Designing a minibinder for a BAG domain-containing protein from Agaricomycetes

Target sequence: MSLTVKWGKERLRVPLPDPSSPLSAFRAALADLTRLPPDAFKLIHSGAVMTDDKAPISAYNLRPNTTVLLLESQKPLPSHPVTSKPAAPKSDEAAVERIRAEMETVSRGLETDVDKFLSALPARPADSPDQVQEHARLGELLLQSLLRLDALNLEGSWEEARRERKGAVRRVQGLLDRLDAGWRARPAATATQGNVH

Starting binder: MDILDEVYDLLQEMLNYVENPEEGSEEEFERKYDRAKELLDEWEDENPGEEGEEEEEADEMMGLKNILYYLYRKAMQ

Every structure and binding outcome here comes from computation rather than experiment.

Problem 1. Does L15F/Y69D/R73I make the starting binder bind the target better?

Solution. No, predicted binding is far worse. Originally, binder Leu15 in helix 1 touches target Leu71, while in helix 3 Tyr69 hydrogen-bonds to target Asp177 and Arg73 forms a salt bridge with target Asp180. The variant has no reliable pose. Adding negative charge and removing positive charge near these aspartates may hurt, but no change is isolated.

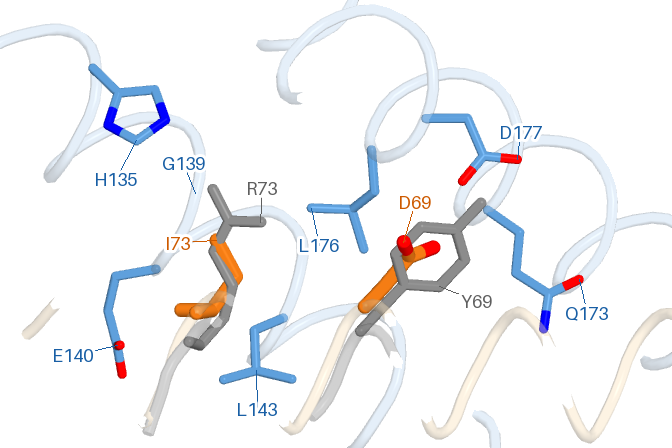
R73I and Y69D near target Asp177 and Asp180, with old side chains gray, new ones orange and target residues blue. In every panel, a dashed line is a polar contact in that particular model; some don't hold up in repeat predictions, and the text doesn't count them.

Problem 2. Does K37L/R73Y impair binding?

Solution. Yes, predicted binding falls sharply. Binder Lys37 in helix 2 and Arg73 lose their salt bridges to target Asp177 and Asp180. Leu37 only grazes the target, and Tyr73's packing on target His135 and Leu176 apparently cannot compensate.

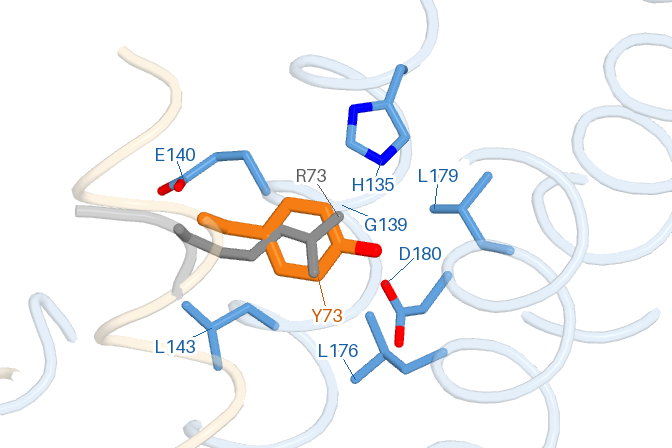
R73Y near target His135, Leu176 and Asp180.

Problem 3. What verdict would you give Y8R/E19K/Y69R?

Solution. Strongly unfavourable, with no dependable pose predicted. In the starting design, helix 1 grips the target's strands: Tyr8 packs on target Trp7 and Leu69 through Leu71, and Glu19 hydrogen-bonds to target Ser73. Replacing both, along with binder Tyr69, probably removes several anchors at once.

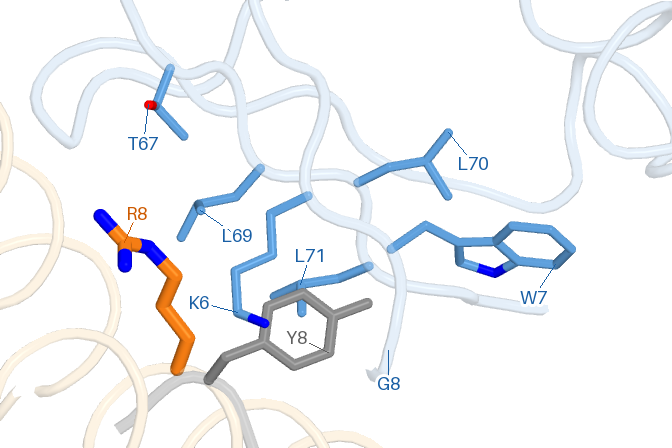
Y8R, laid onto the earlier pose, near target Trp7 and Leu71.

Problem 4. How does E44D/N66T bind compared with the best design so far, still the starting binder?

Solution. It is predicted to bind more tightly, and both changes are carried forward. In helix 3, Thr66 keeps Asn66's hydrogen bond to target Asp150, loses the one to Gln173, and adds packing on target Gly47 and Leu147. Its methyl group may suit this partly nonpolar site. Helix 2's Asp44 only brushes target Arg170, though its contribution cannot be separated.

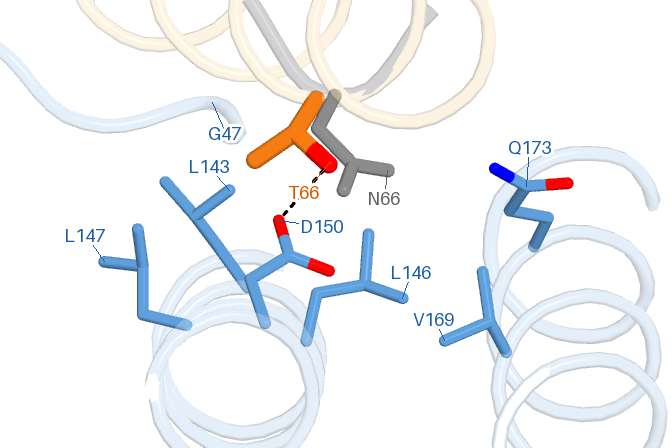
N66T near target Gly47, Leu147 and Asp150.

Problem 5. Is A58V harmful or helpful?

Solution. Neither, by prediction, so it is dropped. In helix 3, Val58 reaches target Lys166 where alanine had no steady contact, but touching this flexible side chain seems to add little.

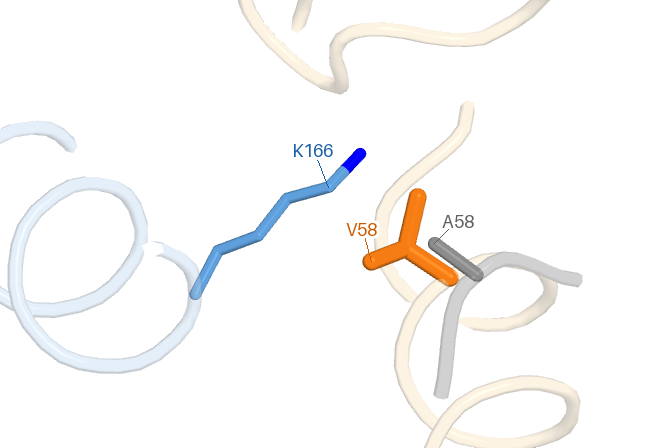
A58V beside target Lys166.

Problem 6. Does E50Q/K65T/T66V improve binding?

Solution. No, predicted binding stays about the same, and the changes are set aside. Binder loop residue 50 makes no steady contact either way, and helix 3's Thr65 touches target Gln173 as lysine did. Val66 cannot hydrogen-bond to target Asp150, so that bond may be dispensable, or offset by binder Asp44's new salt bridges.

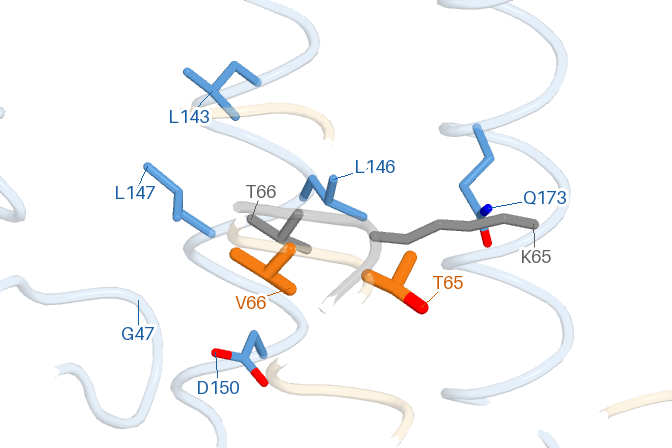
T66V and K65T near target Asp150 and Gln173.

Problem 7. Does Y8H/T66N impair binding?

Solution. Yes, predicted binding is weaker. Binder His8 keeps much of tyrosine's packing but loses the hydrogen bond to target Gly8's backbone. Asn66 regains its bond to target Gln173 but leaves Leu147. Either loss could matter.

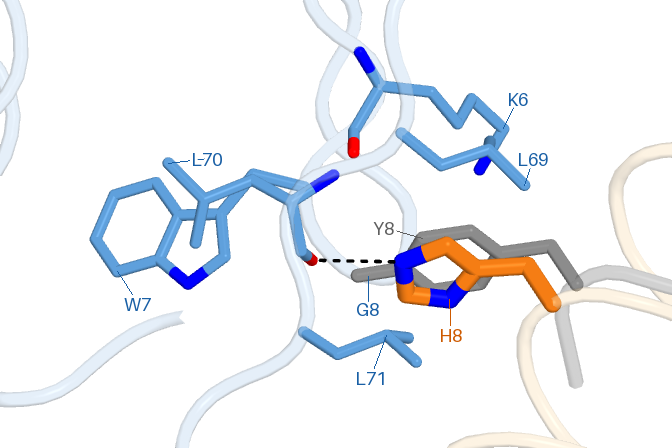
Y8H near target Gly8, Leu70 and Leu71.

Problem 8. What verdict would you give E56H/Y69H?

Solution. Neutral; predicted binding is flat, and neither change is kept. Helix 3's His56 touches target Arg63, where glutamate only skimmed nearby residues. His69 loses packing on target Leu146 and Gln173 but preserves the hydrogen bond to Asp177, perhaps explaining the tolerance.

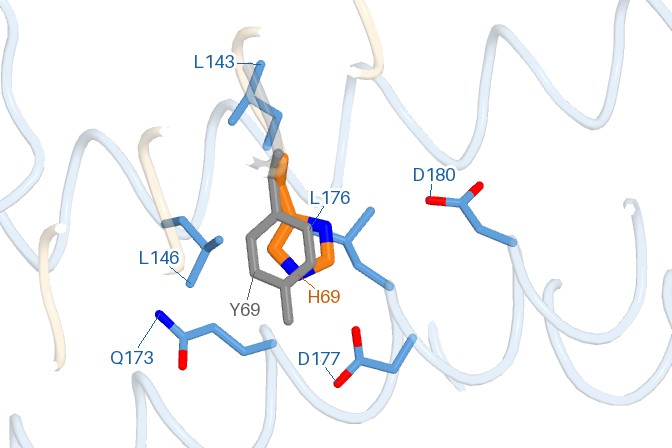
Y69H near target Leu146, Leu176 and Asp177.

Problem 9. How does K65N bind compared with the best design so far?

Solution. It is expected to bind about equally, so binder Lys65 stays. Both side chains rest against target Gln173, suggesting that this contact needs no positive charge.

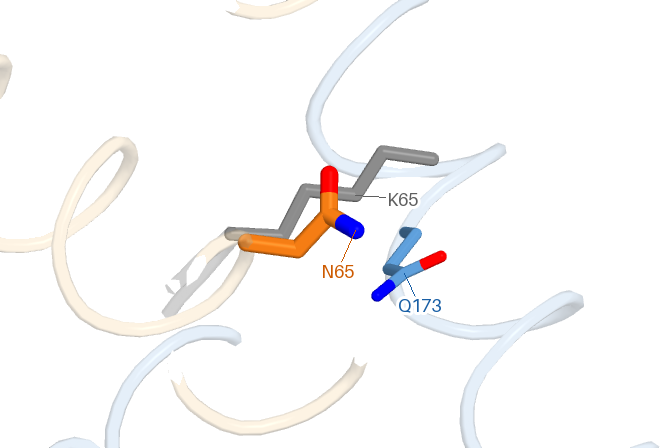
K65N beside target Gln173.

Problem 10. Is E30N/Y70R harmful or helpful?

Solution. Neither, in the model, and the pair is dropped. Helix 2's Asn30 touches target Arg184 without glutamate's salt bridge. In helix 3, Arg70 trades tyrosine's contact with target Leu77 for His80 and still packs on Leu143, plausibly through its long hydrocarbon stem.

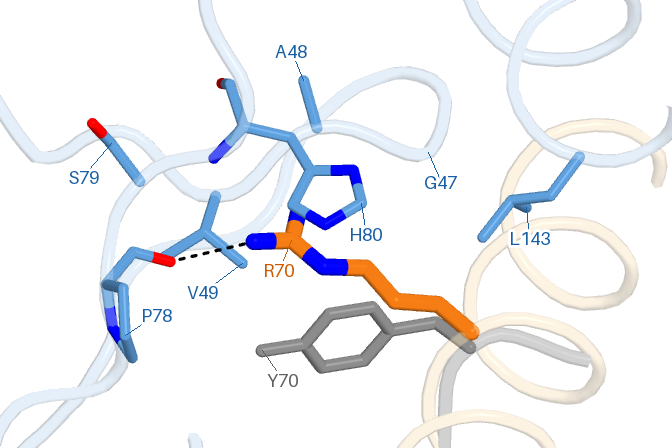
Y70R near target His80 and Leu143.

Problem 11. Does M62L/R73Y improve binding?

Solution. No, predicted binding is worse. Helix 3's Leu62 keeps methionine's contact with target Val169 and shifts from Asp150 toward Arg170 and Gln173. Tyr73 again forfeits the salt bridge to target Asp180, a loss shared with round 2 and therefore a likely contributor.

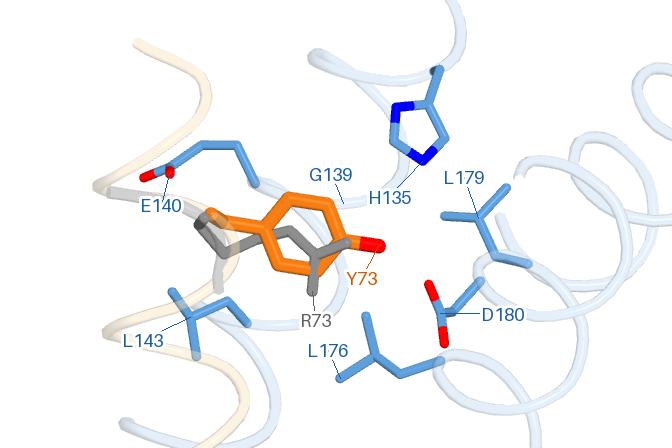
R73Y near target Gly139, Leu176 and Asp180.

Problem 12. Does I67F impair binding?

Solution. No, it improves predicted binding and joins the best design so far. In helix 3, Phe67 retains isoleucine's packing on target Ile44 and Gly47 and exchanges Ala48 for Leu71. The larger ring probably covers this hydrophobic patch better, and as the only change it earns the credit.

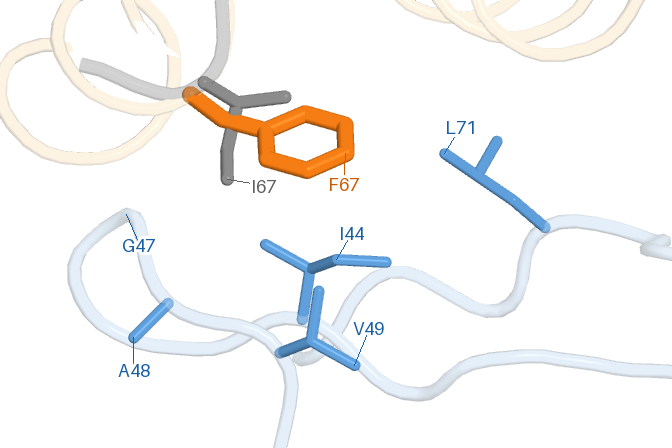
I67F near target Ile44, Gly47 and Leu71.

Problem 13. What verdict would you give L4F/E51S/E55A?

Solution. Favourable; predicted binding rises, and all three are carried forward. Helix 1's Phe4 and helix 3's Ala55 only graze target Lys6 and Arg162, respectively, where their predecessors packed. In the binder's loop, Ser51 newly touches target Glu159, and Glu50 gains a backbone hydrogen bond to Arg162. Shedding negative charge may let the loop settle near Glu159, but individual effects are unresolved.

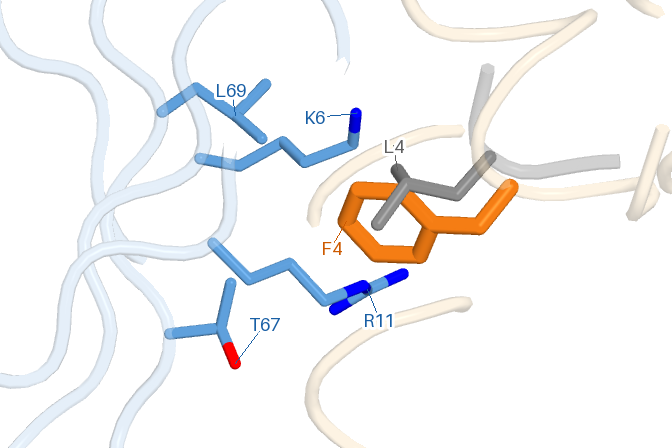
L4F near target Lys6 and Arg11.

Problem 14. How does Q12W/Y69H bind compared with the best design so far?

Solution. It is predicted to bind more weakly. Helix 1's Trp12 preserves glutamine's packing on target Leu71 and hydrogen bond to Glu72's backbone. Unlike in round 8, His69 loses the hydrogen bond to target Asp177. That may explain the difference, although tryptophan's bulk could also contribute.

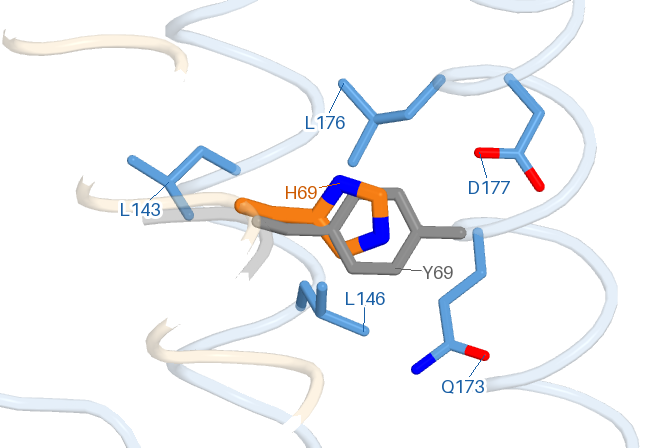
Y69H near target Leu146, Gln173 and Asp177.

Problem 15. Is D34R/Y72Q harmful or helpful?

Solution. Neither, as computed, so the changes are dropped. Helix 2's Arg34 loses aspartate's salt bridge to target Arg184, and helix 3's Gln72 loosens tyrosine's contact with target Asp180. These interactions appear dispensable.

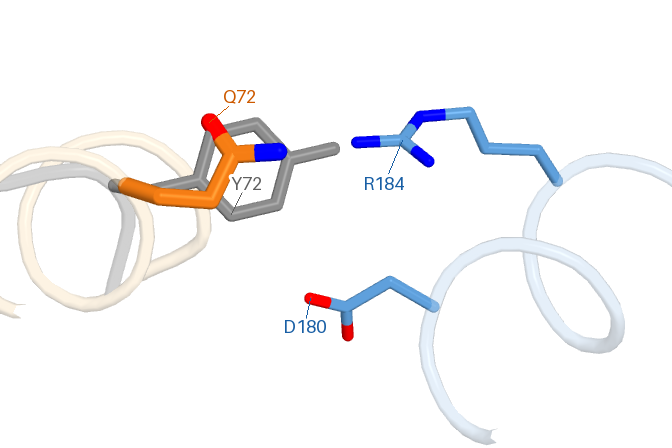
Y72Q near target Asp180 and Arg184.

The overall best comes from round 13 and carries L4F/E44D/E51S/E55A/N66T/I67F. It has a confidently modelled interface and is predicted to bind far better than the starting binder.

Final sequence: MDIFDEVYDLLQEMLNYVENPEEGSEEEFERKYDRAKELLDEWDDENPGESGEEAEEADEMMGLKTFLYYLYRKAMQ

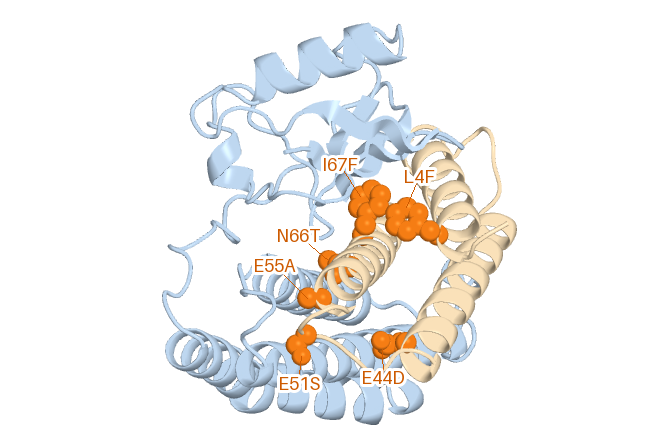
The final complex, with the target pale blue, the binder pale orange and side chains that differ from the start as orange spheres.

The predictions favor a binder that grips both the target's strands and its helices. On the strands, they favor Tyr8 for packing and backbone hydrogen bonds, and a large hydrophobic ring at binder position 67 against target Ile44 and Leu71, the best-isolated gain. On the helices, they favor a small branched residue such as Thr66 beside target Leu147 and Asp150, Tyr69 to pack and hydrogen-bond with target Asp177, and positive Lys37 and Arg73 facing target Asp177 and Asp180. A less acidic stretch around binder positions 51 and 55 may also help.

Binder positions 30, 34, 58, 65, 70 and 72 tolerate the changes tried. The predictions argue against replacing Tyr8, putting a charge at position 69 or removing Arg73's charge, though each warning rests on variants with several changes.